The starting design is a 116-residue nanobody, modelled against a largely helical, hydrophobic surface of galactoside 2-alpha-L-fucosyltransferase SEC1 from Penaeus.

Target sequence: MTDTKRRLYTQAREILADVQQKWQSANNSTVLPVLVGFHVRRTDYASHASWAFGSKLPGTTYFTRALNYYRKKFSNKVAFVVASDDMAFVRRSLGMHSDVYFSSGKSAFEDMALLSSCNHSIVTMGSYGFWTGYLAGGEVVYPDVWTRRRYRFAREMYEITGIGNFTPIFPD

Starting nanobody: QVQLVESGGGLVQPGGRLRLSCAASGFDFDLKMMQWYRQSPGTERELVAAIILLDGKIDYGDSVKGRFTISRDNAKTTVYLEMNSLKPEDTATYYCSAMDLFGWYWGRGTQVTVSS

A model of the two together, with the target as the first chain:
Amino acid sequence: MTDTKRRLYTQAREILADVQQKWQSANNSTVLPVLVGFHVRRTDYASHASWAFGSKLPGTTYFTRALNYYRKKFSNKVAFVVASDDMAFVRRSLGMHSDVYFSSGKSAFEDMALLSSCNHSIVTMGSYGFWTGYLAGGEVVYPDVWTRRRYRFAREMYEITGIGNFTPIFPD
Amino acid sequence: QVQLVESGGGLVQPGGRLRLSCAASGFDFDLKMMQWYRQSPGTERELVAAIILLDGKIDYGDSVKGRFTISRDNAKTTVYLEMNSLKPEDTATYYCSAMDLFGWYWGRGTQVTVSS
């Protein structure tokens, strides 16, 4: 396991270096962009979350607000790295953004290494996204639907994990 | 399928103490965090305590700090909630919760009643 884990994180760092180079070329810049991991959970959560929480899953409104939060914070010197259990959806929903780059989507463990090696995070609902943010150790933007009646303590949960920087964004 | 079974609830007088246990089983992946929540009738669930099994970090809800202690067994499959200096306001159903990489799971709860 240690050798496999080492290979995953080495691969992740190589992928992220390539993302930074692509960003630099696209922006005619020698500055290294801040890397923001962006996890979208869609599949097994969609059917339960809509009915259990009385709200719809975060969509393009949330995504746009989350991207713009970091764009503003870092004066557009930011590149987003997206992984999802539904890569077709995220390519369709986010593919128009020139500062967004997509994971190959081959493995949840490869994506975890990739996203947790970024500087900061955007997550949706679900435990996997939570861990991508926790392990990255930077700021975590999350949808403010989790503070509603059933999940009113989502912000407390992120704060007790010691992440330190939670930014709730209203998804609608 | 992850199952969480709480035990140790009961009736206790103000100022008393109880120890709750939550045994986890049926998990396919290592559990990464375990928590205690509580809920009184007519209220929302309230986070009581959490422990991150990955690194041992612990935190408490403001209303229980200094009175309650969360801990775990060596195998990280059972967590405990030591409740001291109990107050009537601590009366609630106490729920165990756990997270692995892919999911959040909940127990059925155990009742704690603090009254004279």

Numbering runs sequentially along each chain, not by an antibody scheme. Of the three binding loops, CDR3 lies across the target's Ser127, Tyr128 and Trp131, CDR1 also meets Trp131, and CDR2 reaches the target's Tyr134, Ile160 and Thr161. The framework extends the interface to the target's Arg149 and Phe153.

All structures and binding changes here are computed predictions, unconfirmed by measurement. Each step makes one or two swaps in the incumbent, the best binder so far, and only an improvement is carried forward.

## Step 1: Position 32

Relative to the incumbent, swapping lysine 32 to glycine gives a predicted equivalent binder. The lysine rests against the target's Trp131, which glycine only grazes, so this side chain seems to contribute little. The starting design stays.

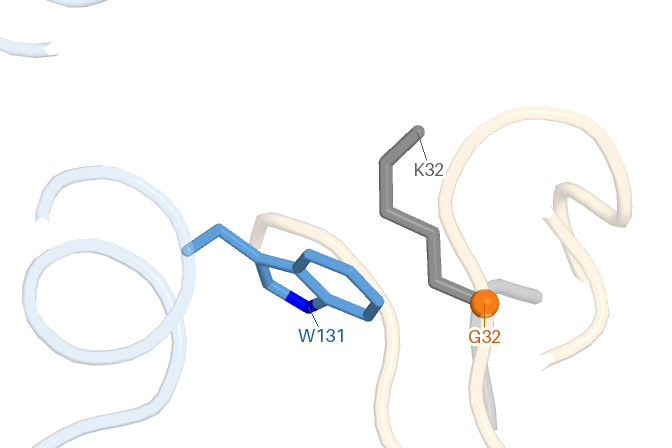
Lysine 32 to glycine beside the target's Trp131, with the old side chain gray, the new one orange and target residues blue. Dashes in these pictures mark polar contacts in a single prediction; the description keeps to bonds found in a majority of the models.

## Step 2: Positions 50 and 55

Alanine 50 to phenylalanine with aspartate 55 to phenylalanine, versus the incumbent: weaker predicted binding. Ala50 touches the target's Ile160, and Asp55 hydrogen-bonds to the target's Tyr134. The variant cannot be placed reliably, but one ring may crowd the interface, and the other cannot replace aspartate's hydrogen bond.

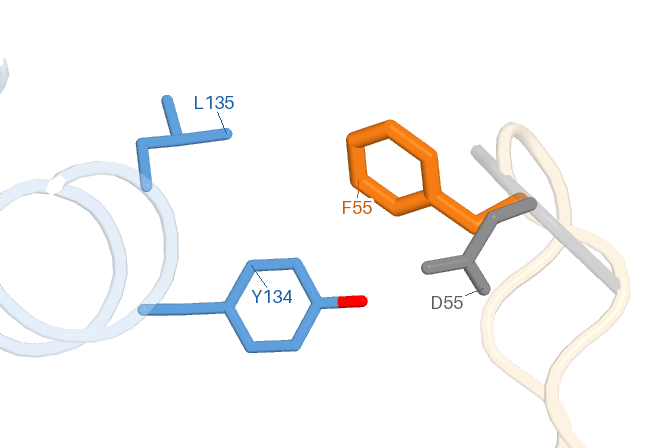
Aspartate 55 to phenylalanine, laid onto the earlier pose, near the target's Tyr134 and Leu135.

## Step 3: Positions 52 and 54

With isoleucine 52 to serine and leucine 54 to phenylalanine, predicted affinity decreases. Ile52 lies against the target's Tyr134 and Thr161, and Leu54 against its Trp131. The new pose is uncertain; lost hydrophobic surface at 52 or extra bulk at 54 could be responsible.

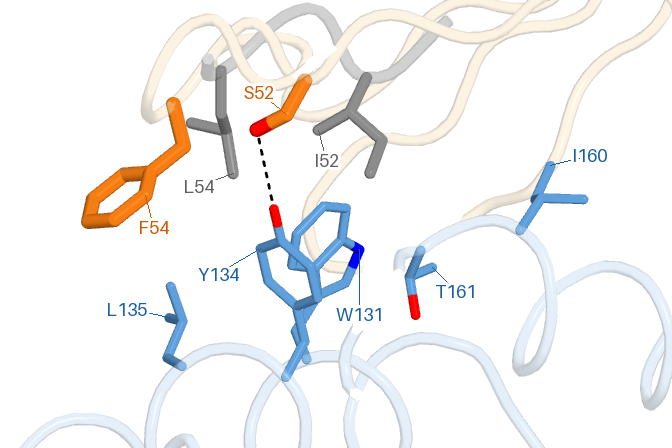
Isoleucine 52 to serine and leucine 54 to phenylalanine, with the target's Trp131, Tyr134 and Thr161.

## Step 4: Positions 101 and 104

Swapping leucine 101 to lysine and tryptophan 104 to proline is predicted to make a poorer binder. Leu101 nestles among the target's Met112, Tyr128 and Trp131, while Trp104 covers its Met157. No dependable pose emerges, but a charge in that greasy patch and a proline constraining the backbone are both plausible costs.

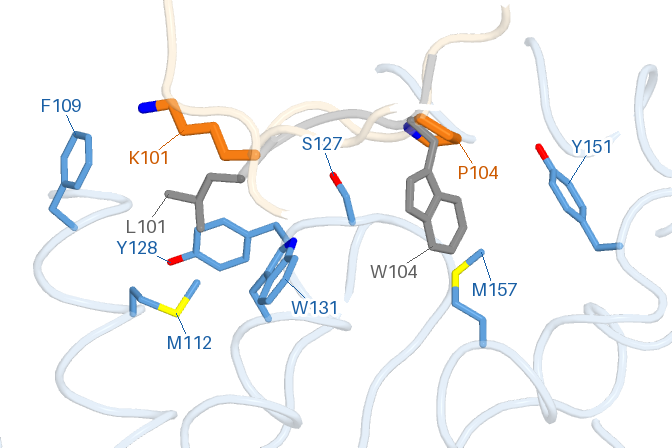
Leucine 101 to lysine and tryptophan 104 to proline, laid onto the earlier pose, with the target's Met112, Tyr128, Trp131 and Met157.

## Step 5: Positions 103 and 104

Glycine 103 to methionine with tryptophan 104 to histidine, versus the incumbent: equivalent predicted binding. Position 103 keeps its hydrogen bond to the target's Ser127, which uses the backbone and so needs no particular side chain. Histidine meets the target's Phe153 instead of Met157, perhaps an even trade. Neither swap is kept.

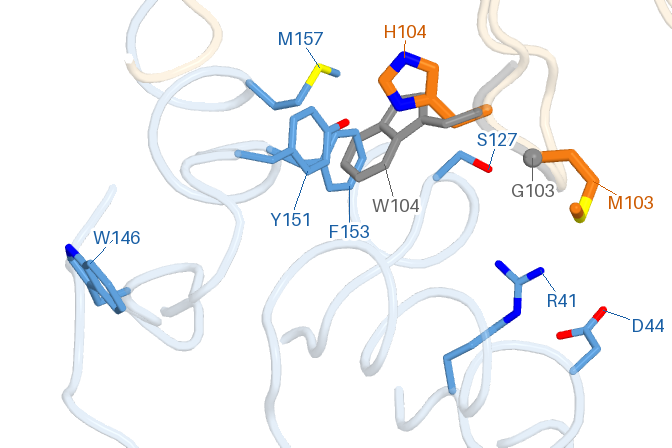
Glycine 103 to methionine and tryptophan 104 to histidine, with the target's Ser127, Phe153 and Met157.

## Step 6: Position 59

With aspartate 59 to phenylalanine, predicted affinity increases. Aspartate touches the target's Ile160, whereas the ring spans both Ile160 and Thr161, probably suiting their nonpolar surfaces better than a charge does. Elsewhere, the binder's Glu44 gains a salt bridge to the target's Arg152, and its Arg45 reaches the target's Phe153. This variant becomes the incumbent.

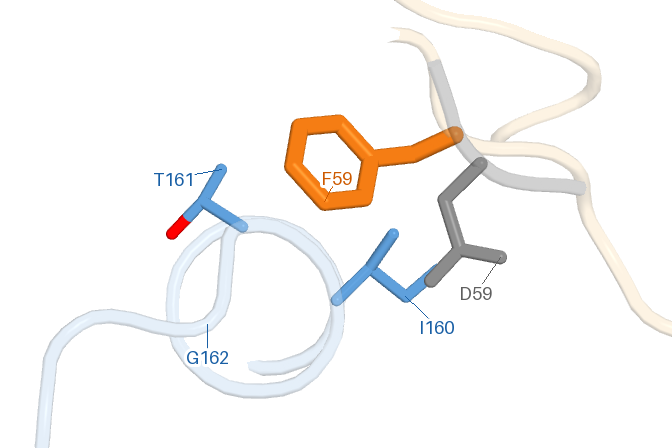
Aspartate 59 to phenylalanine beside the target's Ile160, Thr161 and Gly162.

## Step 7: Positions 55 and 101

Relative to the incumbent, aspartate 55 to methionine with leucine 101 to valine makes a far poorer predicted binder. Methionine gives up the carboxylate that bonds to the target's Tyr134, and valine may be too short for leucine's place among the target's Phe109, Met112, Tyr128 and Trp131. Without a trustworthy pose, both explanations are tentative.

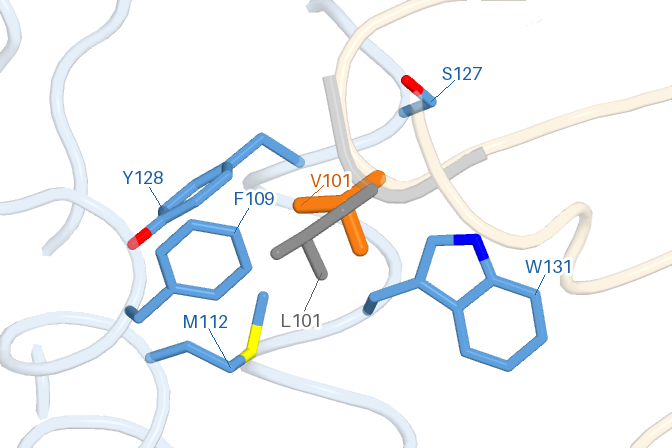
Leucine 101 to valine among the target's Phe109, Met112, Tyr128 and Trp131.

## Step 8: Positions 32 and 59

Lysine 32 to methionine with phenylalanine 59 back to aspartate comes out level with the incumbent in predicted binding. Both positions keep their target partners: Trp131 for 32, Ile160 and Thr161 for 59. Methionine may offset the lost ring, or the ring's advantage may be modest; the contacts do not settle it. Lys32 and Phe59 stay.

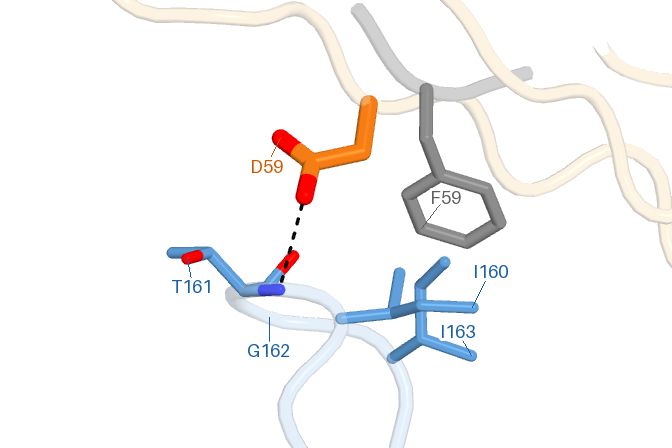
Phenylalanine 59 to aspartate beside the target's Ile160 and Thr161.

## Step 9: Positions 100 and 101

With aspartate 100 to serine and leucine 101 to glycine, predicted affinity falls. Both new residues merely brush the surface, and the backbone hydrogen bonds to the target's Trp131 and Tyr128 disappear. Glycine probably leaves the hydrophobic patch unfilled and loosens the loop, though serine may share the blame.

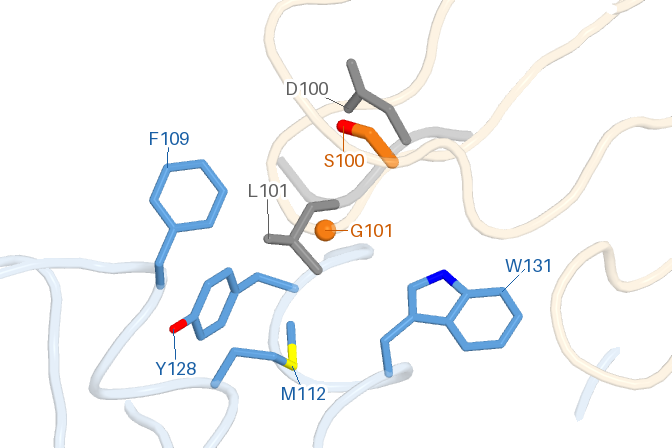
Aspartate 100 to serine and leucine 101 to glycine, with the target's Phe109, Met112, Tyr128 and Trp131.

## Step 10: Positions 29 and 103

Swapping phenylalanine 29 to isoleucine and glycine 103 to threonine is expected to give an equivalent binder. Position 29 loses its contact with the target's Phe109 at no evident net cost, while 103 again holds its backbone bond to the target's Ser127. The incumbent stands.

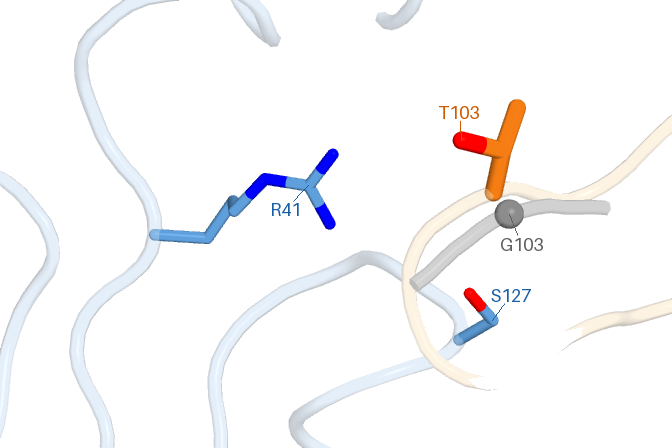
Glycine 103 to threonine near the target's Arg41 and Ser127.

## Step 11: Positions 32 and 101

Lysine 32 to arginine with leucine 101 to isoleucine, versus the incumbent: stronger predicted binding. Arginine only skims the target's Trp131. Isoleucine keeps the target's Phe109 and Met112 but gives up Tyr128, backbone bond included, and Trp131. Meanwhile, the binder's Leu31 settles onto the target's Trp131 and Leu135, and Asp100 gains a backbone bond to the target's Ser127. Isoleucine branches closer to the backbone and may reseat the loops, although its effect is not isolated. Both swaps carry forward.

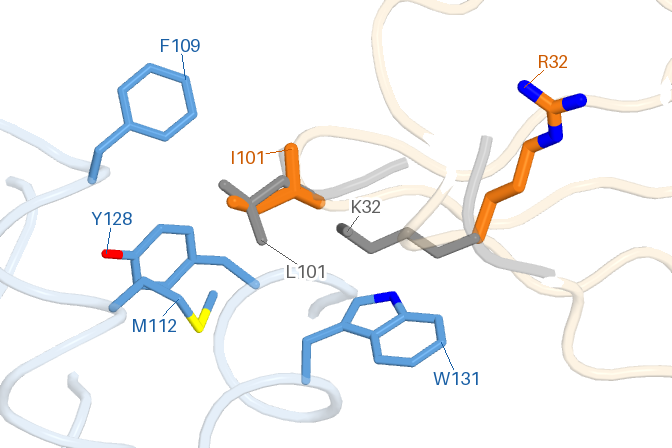
Lysine 32 to arginine and leucine 101 to isoleucine, with the target's Phe109, Met112, Tyr128 and Trp131.

## Step 12: Positions 31 and 54

With leucine 31 to isoleucine and leucine 54 to isoleucine, predicted affinity rises. Position 31 still covers the target's Trp131 and Leu135, while 54 loses its faint touch on Leu135. The target's Trp131 also gains contact with the binder's Met33 and a backbone bond from Met99, suggesting an indirect improvement in fit. Both swaps join the incumbent.

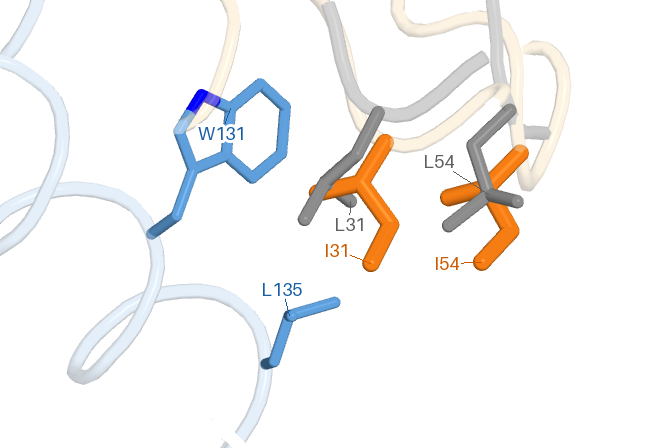
Leucines 31 and 54 to isoleucine, with the target's Trp131 and Leu135.

## Step 13: Position 100

Relative to the incumbent, aspartate 100 to asparagine makes a poorer predicted binder. Its backbone bond moves from the target's Ser127 to Trp131. The binder's Met99 loses its own bond to Trp131, and Ile31 leaves the target's Trp131 and Leu135. Asparagine is nearly the same size but neutral, so the carboxylate may help position the loop.

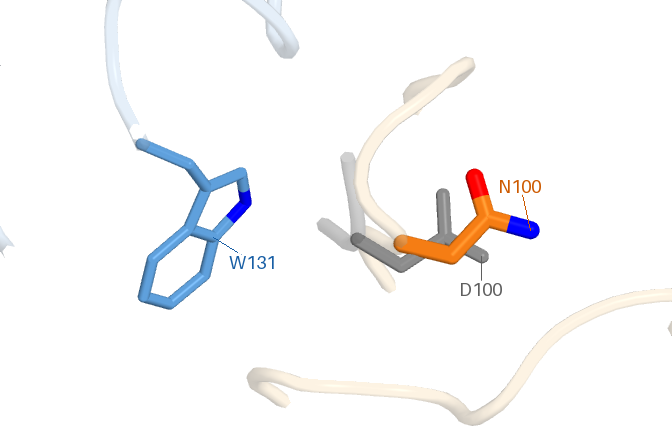
Aspartate 100 to asparagine beside the target's Trp131.

## Step 14: Positions 100 and 103

Aspartate 100 to isoleucine with glycine 103 to threonine, versus the incumbent: far weaker predicted binding. The contacts rearrange as in step 13, while 103 keeps its bond to the target's Ser127. Threonine is tolerated in step 10, so suspicion falls on Ile100, though the contacts do not explain the larger drop.

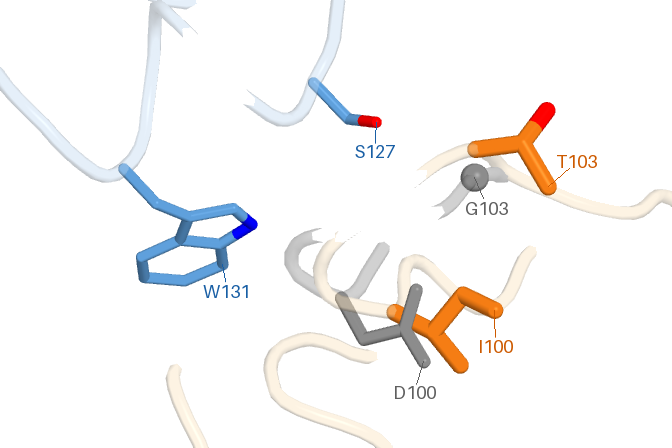
Aspartate 100 to isoleucine and glycine 103 to threonine, with the target's Ser127 and Trp131.

## Step 15: Position 30

With aspartate 30 to asparagine, predicted affinity is maintained. Neither residue makes lasting contact with the target, which may be why a swap that is costly at 100 passes here. Asp30 stays.

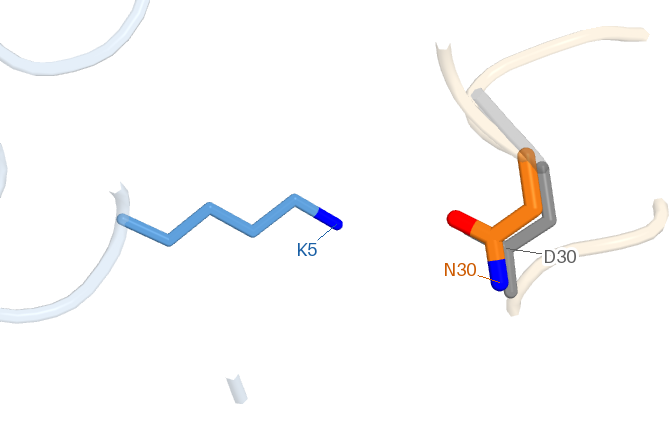
Aspartate 30 to asparagine, with the target's Lys5.

## Step 16: Positions 52 and 104

Swapping isoleucine 52 to tyrosine and tryptophan 104 to tyrosine is predicted to make a much poorer binder. Ile52 fits against the target's Trp131 and Tyr134, and Trp104 against its Phe153 and Met157. The variant's placement is unresolved. Since 104 accepts histidine in step 5, crowding at 52 seems the likelier cause.

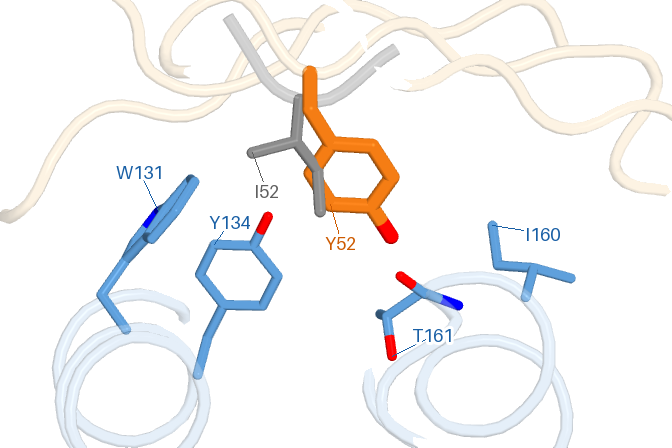
Isoleucine 52 to tyrosine among the target's Trp131, Tyr134, Ile160 and Thr161.

## Step 17: Positions 29 and 101

Phenylalanine 29 to proline with isoleucine 101 back to leucine, versus the incumbent: weaker predicted binding. Proline loses the target's Phe109. Leucine recovers the backbone bond with the target's Tyr128, but the binder's Asp100 shifts its bond to the target's Trp131, and Met99's bond is lost. This echoes step 13, though either swap could contribute.

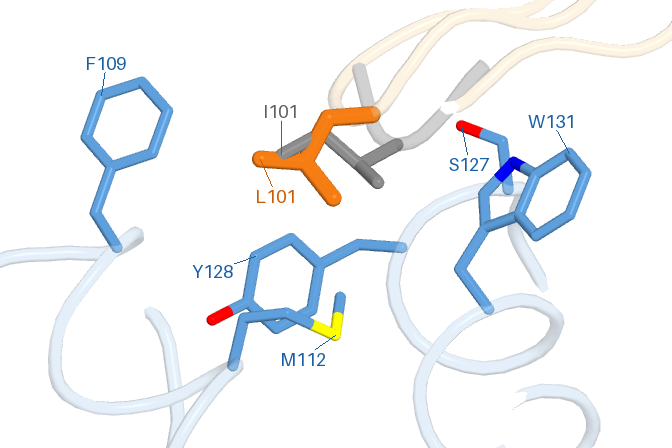
Isoleucine 101 to leucine among the target's Phe109, Met112, Tyr128 and Trp131.

## Step 18: Positions 31 and 101

With isoleucine 31 to leucine and isoleucine 101 to leucine, predicted affinity decreases. Position 31 keeps its partners, and Leu101 adds hydrogen bonds to the target's Ser127 and Tyr128, yet the binder's Met99 again loses its bond to the target's Trp131. How the loop sits may matter more than how much it touches.

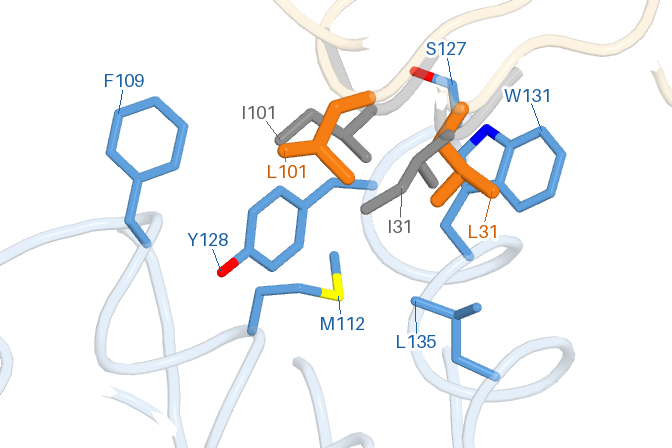
Isoleucines 31 and 101 to leucine, with the target's Phe109, Met112, Tyr128, Trp131 and Leu135.

## The resulting design

The best design comes from step 12 and carries Ile31, Arg32, Ile54, Phe59 and Ile101. It is predicted to bind far better than the start, with moderate confidence in the modelled interface.

Final nanobody: QVQLVESGGGLVQPGGRLRLSCAASGFDFDIRMMQWYRQSPGTERELVAAIILIDGKIFYGDSVKGRFTISRDNAKTTVYLEMNSLKPEDTATYYCSAMDIFGWYWGRGTQVTVSS

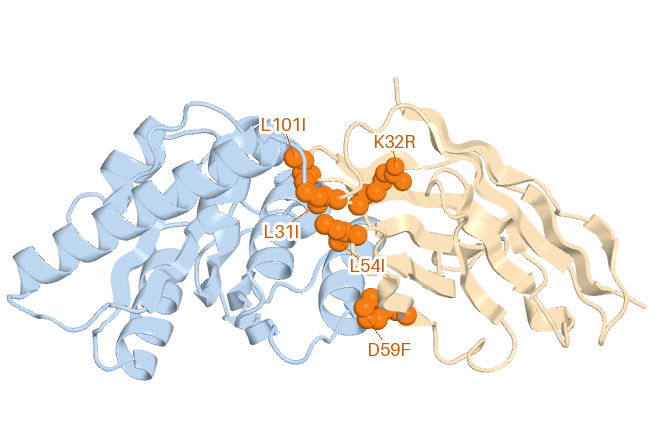
The final complex, with the target pale blue, the binder pale orange and side chains that differ from the start as orange spheres.

## What this target wants

The predictions favor closely fitted hydrophobic side chains around the target's Trp131: isoleucine at binder positions 31 and 52, and at 101, where it also meets the target's Phe109 and Met112. They favor phenylalanine at 59, against the target's Ile160 and Thr161, and aspartate at 100, with CDR3's backbone bonded to the target's Ser127 and Trp131. The binder's Asp55 and an aromatic ring at 104 look worth keeping. Its Met33, Met99, Phe102 and framework contacts also carry the interface but are untested, while positions 30, 32 and 103 appear permissive.

The predictions disfavor replacing Asp100, even with asparagine. On the less direct evidence of paired swaps, they also discourage charged or undersized residues at 101, serine or tyrosine at 52, and hydrophobic replacements for Asp55.